Interviewer: The target is a DUF427 domain-containing protein from Alphaproteobacteria.

Target sequence: MCVAIGAAPGDIGCNSDHTLQGARPMTDLSLTPSPKTVTATVGGEVIAESTKAQILKEGAYAPMYYFPKADVRMDALAPTEKSTLCPHKGTASYWTVNAGGRTAENAAWAYETPPAGLEAMAGHIAFYPFVVKFEEK

Starting minibinder: EEEEEEEEEDEELIELMYEWIQKELAKRGRRPRMSRRQMLRFLRRGFRNNGDEAHSAVRIAEEILKMQ

The two are predicted to dock like this:
């Protein structure tokens, strides 16, 4: 399985079955609270620490932590103009992360108006794991 | 030129994705099964083909990591 090469519309779902194109679930999404305290750091600087982080599981992909904004150092984040739409999660707004001597453009996002079933994501921020290190304790 | 500007921004993210994959492989005691050049090419193609949805970069990097 190679998303980088085979990212055509049919790679995650084949619609050769003509019965109900929209009936096949493309992604199973679940949102569950983390049982542990989760810390996010950039360059050794803690930018979030929460006992209330949510874990979003999306299909077979690795889980993603979503931190309540109250537990995020918002002074390390600068909002940007970037906005994207996910059909399953809603519209994402983005921030640039400035912390730990690093600047990582659009490395944080939030879904502020999530669909039914994902309401707990509202007011939560996620980060790229390429920039932000996560630890459980 | 906006095309060049977008390419430079994407290249910074592509490099971060590459570095992350290397760290993850090392944590698992594994070696990459492709060269740096090949991996960067796969990352660039995947990123161009999957759009810029917030989680897409993570998914692309995870898929390449699974290929190793």
């Amino acid at each position: 399985m190679c998303v980088a090469i085979g990212a055509a519309p049919g790679d995650i779902g084949c619609n050769s079955d003509h019965t109900l194109q929209g009936a096949r679930p493309m992604t199973d999404l679940s949102l569950t609270p983390s049982p542990k305290t989760v810390t996010a750091t950039v360059g050794g600087e803690v930018i979030a620490e929460s006992t209330k982080a949510q874990i979003l599981k999306e299909g077979a992909y690795a889980p993603m932590y979503y931190f309540p904004k109250a537990d995020v150092r918002m002074d390390a984040l600068a909002p940007t103009e970037k906005s994207t739409l996910c059909p399953h999660k809603g519209t994402a707004s983005y921030w640039t992360v400035n912390a730990g001597g690093r600047t990582a453009e659009n490395a944080a996002w939030a879904y502020e108006t999530p669909p039914a079933g994902l309401e707990a994501m509202a007011g939560h921020i996620a980060f790229y794991p390429f920039v932000v290190k996560f630890e459980e304790k | 030129e906006e095309e060049e500007e977008e390419e430079e921004e994407d290249e910074e993210l592509i490099e971060l994705m590459y570095e992350w994959i290397q760290k993850e492989l090392a944590k698992r005691g594994r070696r990459p099964r492709m060269s740096r050049r090949q991996m960067l090419r796969f990352l660039r193609r995947g990123f161009r083909n999957n759009g810029d949805e917030a989680h897409s970069a993570v998914r692309i990097a995870e898929e390449i990591l699974k290929m190793q």

Designer: Every structure and outcome here is a prediction from a scored model of the interface, not a measurement.

Interviewer: The starting design is our reference. Its Glu62, in helix 3, only grazes target Ala62. What does E62Y do?

Designer: The score is about level, so the reference stays. The tyrosine rests against target Tyr61 and Ala62 and the binder shifts, with no net benefit.

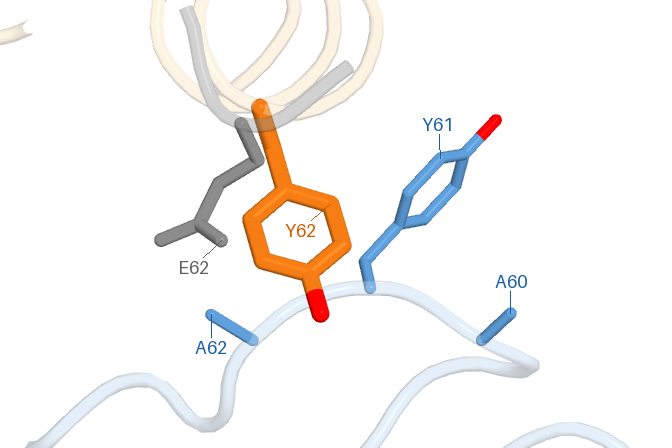
E62Y near target Tyr61 and Ala62, with the old side chain gray, the new one orange and target residues blue. Each close-up shows one of several predicted models, with close polar atoms joined by dashes; a bond that most other predictions lack is treated as absent in the text.

Interviewer: Binder Ala61, in the same helix, lies against target Phe130. How does A61M fare?

Designer: It ties with the reference and is dropped. Methionine still meets Phe130. The pose moves, adding contacts with target Trp109 and Tyr111 but losing others with Tyr128 and Phe130, which may cancel out.

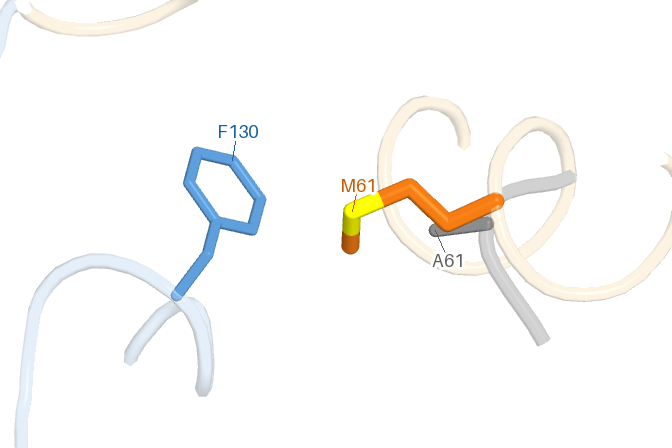
A61M beside target Phe130.

Interviewer: In a binder loop, Glu53 touches target Cys86 and forms a salt bridge with Lys89. What about E53Y?

Designer: By the score, little changes, and glutamate stays. In a shifted pose, tyrosine only brushes target Lys82, Thr84, Tyr94 and Tyr128. The salt bridge seems dispensable in this design.

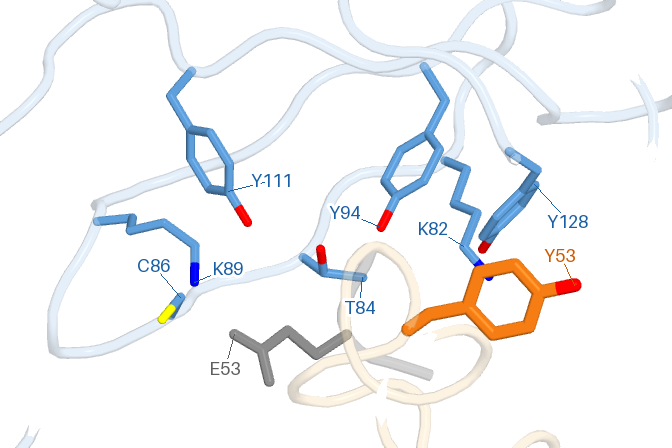
E53Y among target Lys82, Thr84, Cys86, Lys89 and nearby tyrosines.

Interviewer: F42I changes a helix 2 residue with no lasting target contact. Does it matter?

Designer: The variant scores about the same and is set aside. Isoleucine also stays off the target, although binder Leu16 now reaches target Val131.

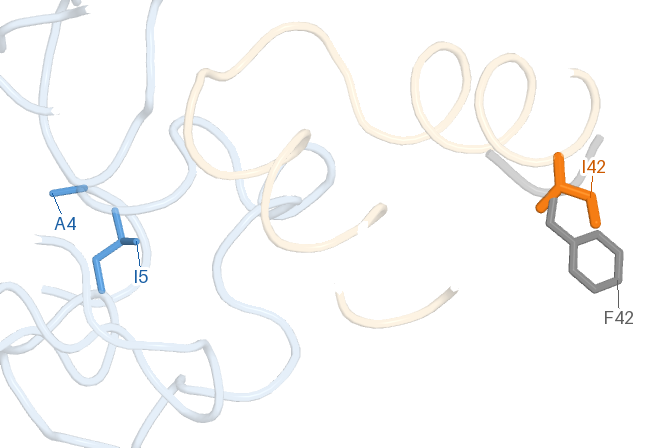
F42I with target Ala4 and Ile5.

Interviewer: And a polar residue at that position, F42N?

Designer: Another tie, so phenylalanine remains. Asparagine finds no steady partner either, suggesting that this position contributes little to the interface.

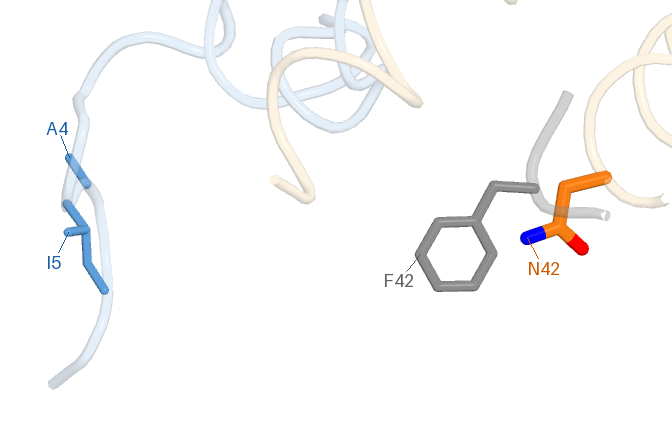
F42N with target Ala4 and Ile5.

Interviewer: Binder Trp20, in helix 1, lies against target Pro129 and Phe130. What happens with W20M?

Designer: It is inferior by the score, and tryptophan stays. The variant cannot be placed reliably on the target. A flexible methionine probably cannot replace the broad ring covering that hydrophobic loop.

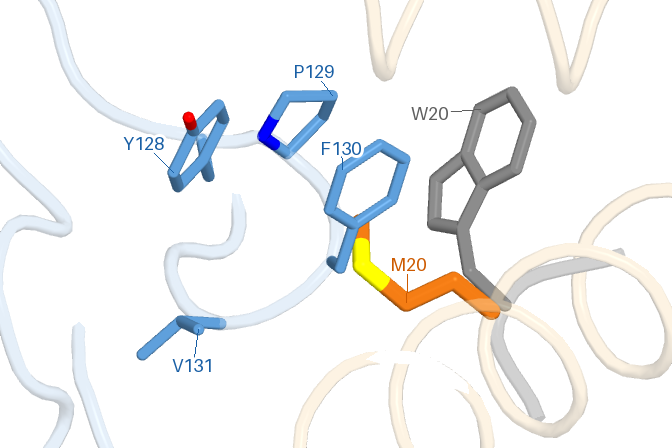
W20M laid onto the reference pose, by target Tyr128, Pro129, Phe130 and Val131.

Interviewer: Binder Met67, near the end of helix 3, has no steady target contact. What of M67L?

Designer: The score hardly moves, and the reference holds. Leucine is equally uninvolved, though binder Asp52 gains a backbone hydrogen bond to target Thr84.

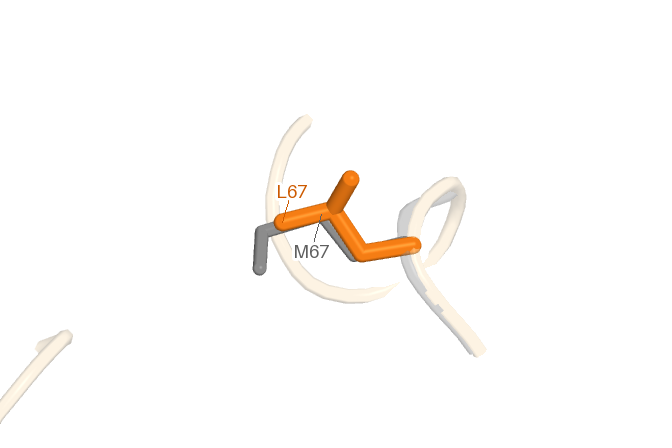
M67L, with the old binder laid onto the new pose and no target residue close enough to draw.

Interviewer: Binder Glu12, in helix 1, also lacks a steady partner. How does E12Q compare?

Designer: It is superior by the score and becomes the reference. Glutamine hydrogen-bonds to the backbone of target Thr103 and Glu105 and leans on the latter, while binder His55 loses its hydrogen bond to target Glu58. The amide likely helps because it can donate hydrogen bonds and brings no negative charge toward Glu105.

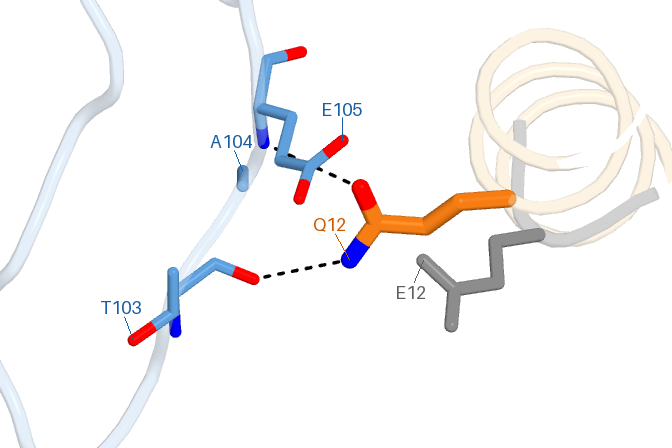
E12Q beside target Thr103, Ala104 and Glu105.

Interviewer: Its neighbour Leu13 sits against target Tyr128 and Phe130. What does L13M give?

Designer: A variant inferior by the score, so leucine stays. Methionine keeps both partners and adds target Ala107, so the contacts don't explain the decline.

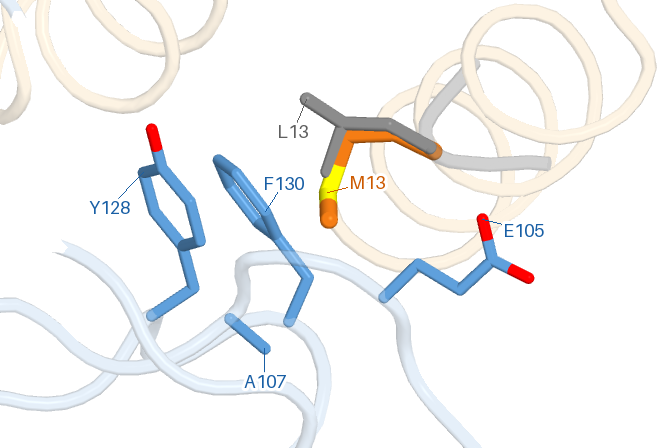
L13M with target Glu105, Ala107, Tyr128 and Phe130.

Interviewer: Binder Ala57 meets those same two rings from helix 3. What about A57Q?

Designer: By the score it is far inferior, and it is discarded. No dependable pose emerges. The likely cause is crowding, with a longer, polar side chain forced into a space suited to a methyl group.

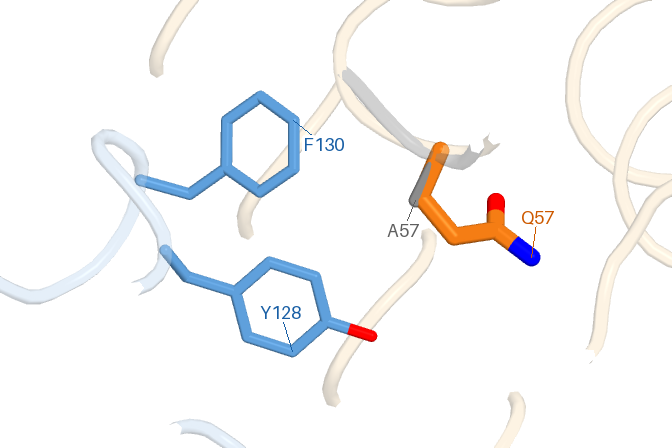
A57Q beside target Tyr128 and Phe130.

Interviewer: Binder Ala54 begins helix 3, making backbone hydrogen bonds to target Tyr94 and Tyr128 and touching Tyr94 and Trp109. How does A54P do?

Designer: Proline is superior by the score and is carried forward. It nestles among target Ala92, Tyr94, Trp109, Tyr111 and Tyr128, without those hydrogen bonds. As the pose shifts, binder Glu53 hydrogen-bonds to target Tyr111, and binder His55 hydrogen-bonds to target Tyr66 and touches Lys89. Binder Val58 leaves target Phe130. Proline suits helix starts, and its ring plausibly fills this aromatic pocket better.

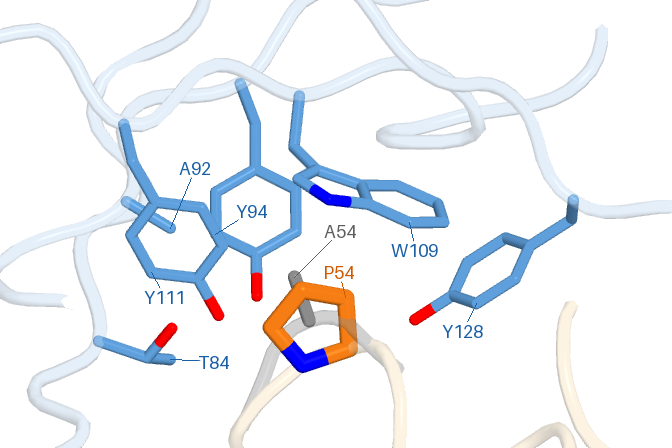
A54P among target Ala92, Tyr94, Trp109, Tyr111 and Tyr128.

Interviewer: Binder Asn49, in helix 2, makes no lasting target contact. Does N49R change anything?

Designer: The score is comparable, so it is not kept. Arginine finds no partner, though the binder shifts and its Val58 regains target Phe130.

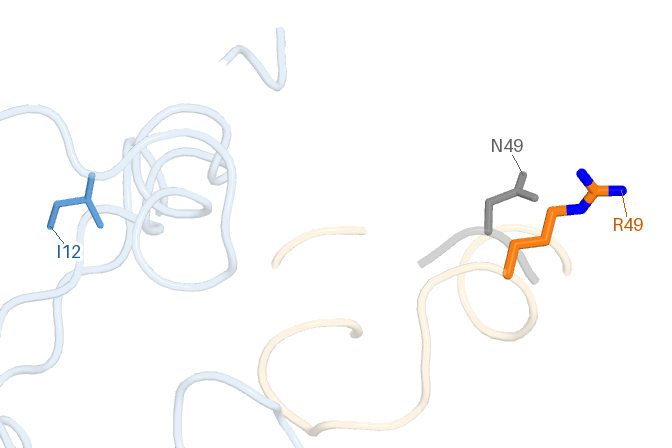
N49R with target Ile12.

Interviewer: And shortening that asparagine, with N49A?

Designer: Level again, and the reference is unchanged. Alanine just skims target Ala8, while binder Pro54 loses target Ala92. Position 49 appears tolerant of both size and charge.

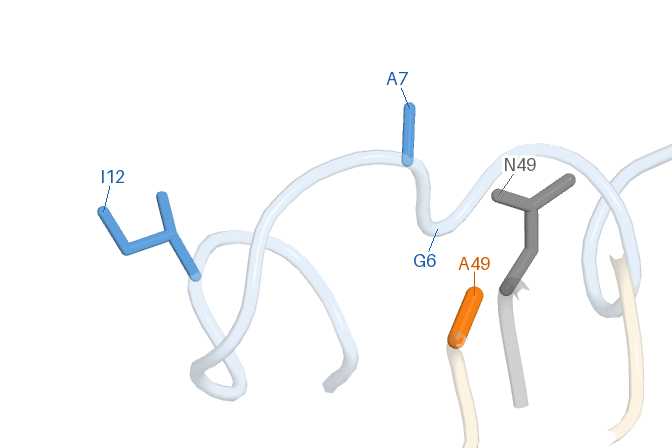
N49A with target Gly6, Ala7 and Ile12.

Interviewer: Binder Lys23, in helix 1, lies near target Arg102, another positive charge. What comes of K23R?

Designer: The score rates it superior, making it the new reference. Arginine hydrogen-bonds to the backbone of target Phe130. Since the charge is unchanged, its longer reach and extra donor groups probably account for the gain.

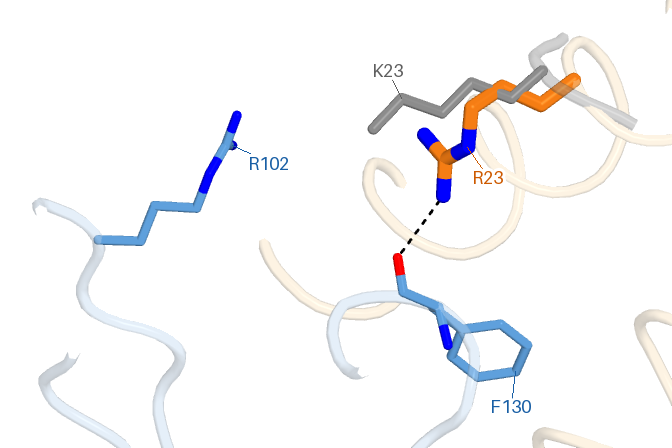
K23R with target Arg102 and Phe130.

Interviewer: Binder Gln12 hydrogen-bonds to the target backbone at Thr103 and Glu105. What about Q12M?

Designer: That mutation is inferior by the score, so glutamine stays. Methionine touches Glu105 but cannot donate those bonds. This suggests that the amide itself matters, beyond removing the original charge.

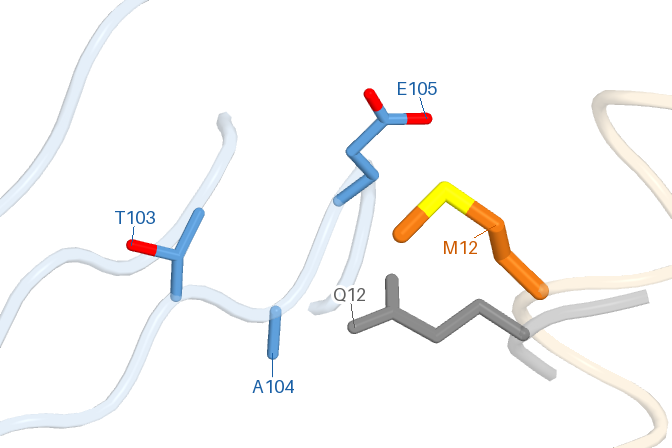
Q12M beside target Thr103, Ala104 and Glu105.

Interviewer: In helix 3, binder Arg59 forms a salt bridge with target Glu58, rests on Tyr61 and sits near the positive Lys89. How does R59A fare?

Designer: It comes out inferior by the score, and arginine is retained. Alanine still touches Tyr61, and binder Val58 regains target Phe130. Losing the salt bridge apparently outweighs any relief from repulsion.

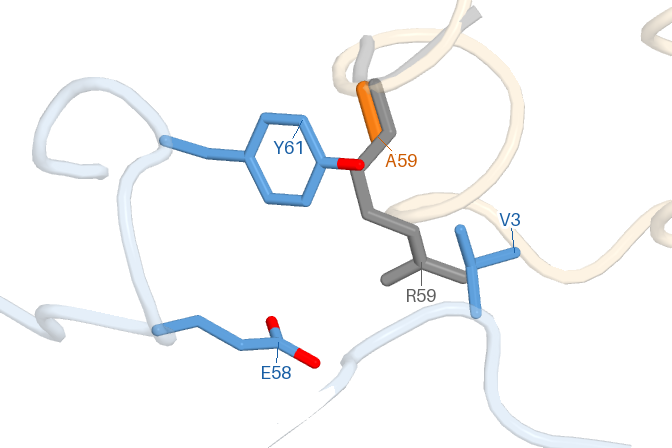
R59A with target Val3, Glu58 and Tyr61.

Interviewer: The binder's loop residue Glu53 now engages target Cys86, Lys89 and Tyr111, close to the negative Glu58. What does E53L do?

Designer: Leucine is inferior by the score and is dropped. It keeps Cys86 but loses the salt bridge and hydrogen bond. Binder Pro54 also loses target Ala92 and Tyr111, and binder His55 loses target Met64. New contacts elsewhere, with target Lys89 and Phe130, do not seem to compensate.

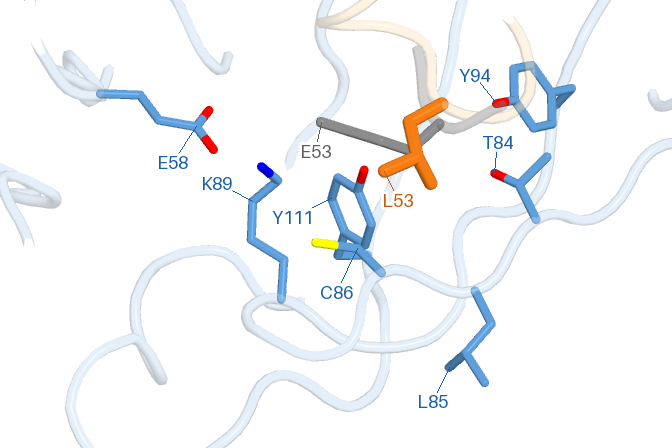
E53L among target Glu58, Cys86, Lys89 and Tyr111.

Interviewer: And replacing that glutamate with a large ring, E53W?

Designer: Also inferior by the score, so glutamate stays. Tryptophan lies against target Cys86 and Pro87 in a shifted pose. Binder Pro54 and His55 suffer the same losses, despite gains elsewhere with target Tyr61 and Phe130. Since E53Y was neutral earlier, glutamate may matter mainly once A54P brings it to target Tyr111, though the differing substitutions leave that uncertain.

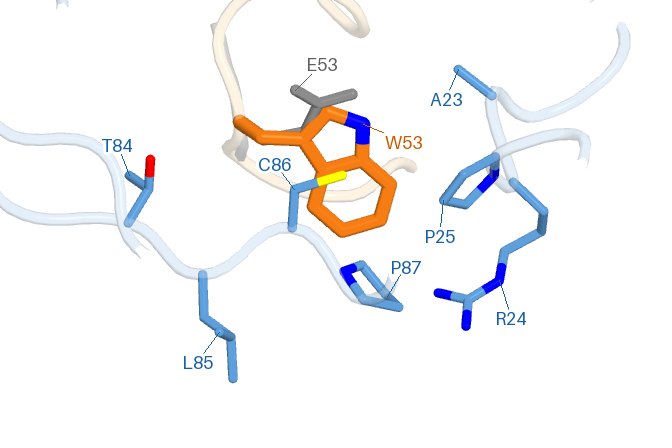
E53W near target Thr84, Leu85, Cys86 and Pro87, with the old binder laid onto the new pose.

Interviewer: Which design is best overall?

Designer: E12Q/K23R/A54P, which is far superior to the start by the score and has a confidently predicted interface.

Its sequence is: EEEEEEEEEDEQLIELMYEWIQRELAKRGRRPRMSRRQMLRFLRRGFRNNGDEPHSAVRIAEEILKMQ

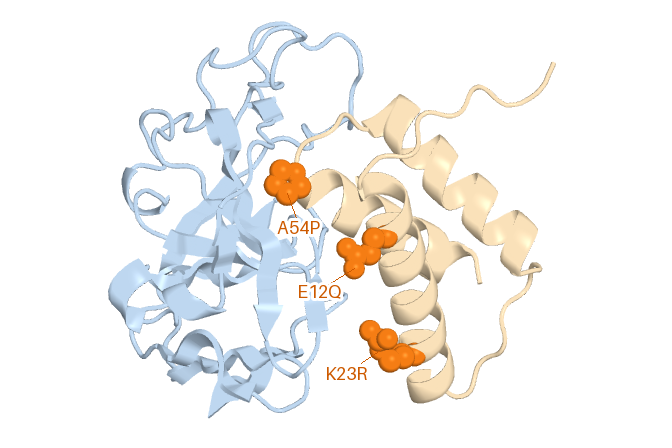
The final complex, with the target pale blue, the binder pale orange and the E12Q/K23R/A54P side chains as orange spheres.

Interviewer: What does this target want from a binder?

Designer: The predictions favor a close hydrophobic fit around target Tyr128, Pro129 and Phe130, supplied by binder Leu13, Met17, Trp20, Ala57, Val58 and Ala61. Among the residues compared, that means leucine at 13, a broad ring at 20 and a small side chain at 57. They also favor binder Pro54 in the neighbouring aromatic pocket, with His55 beside it meeting target Tyr66.

Around that core, they favor specific polar partners. Binder Gln12 and Arg23 donate hydrogen bonds to the target backbone, binder Arg59 pairs with target Glu58, and binder Glu53 engages target Lys89 and Tyr111.

They disfavor trading the polar groups at binder positions 12, 53 and 59 for hydrophobic ones, placing methionine at 13 or 20, and above all placing glutamine at 57. The mutations at 42, 49 and 67, and the extra bulk at 61 or 62, bring no predicted benefit.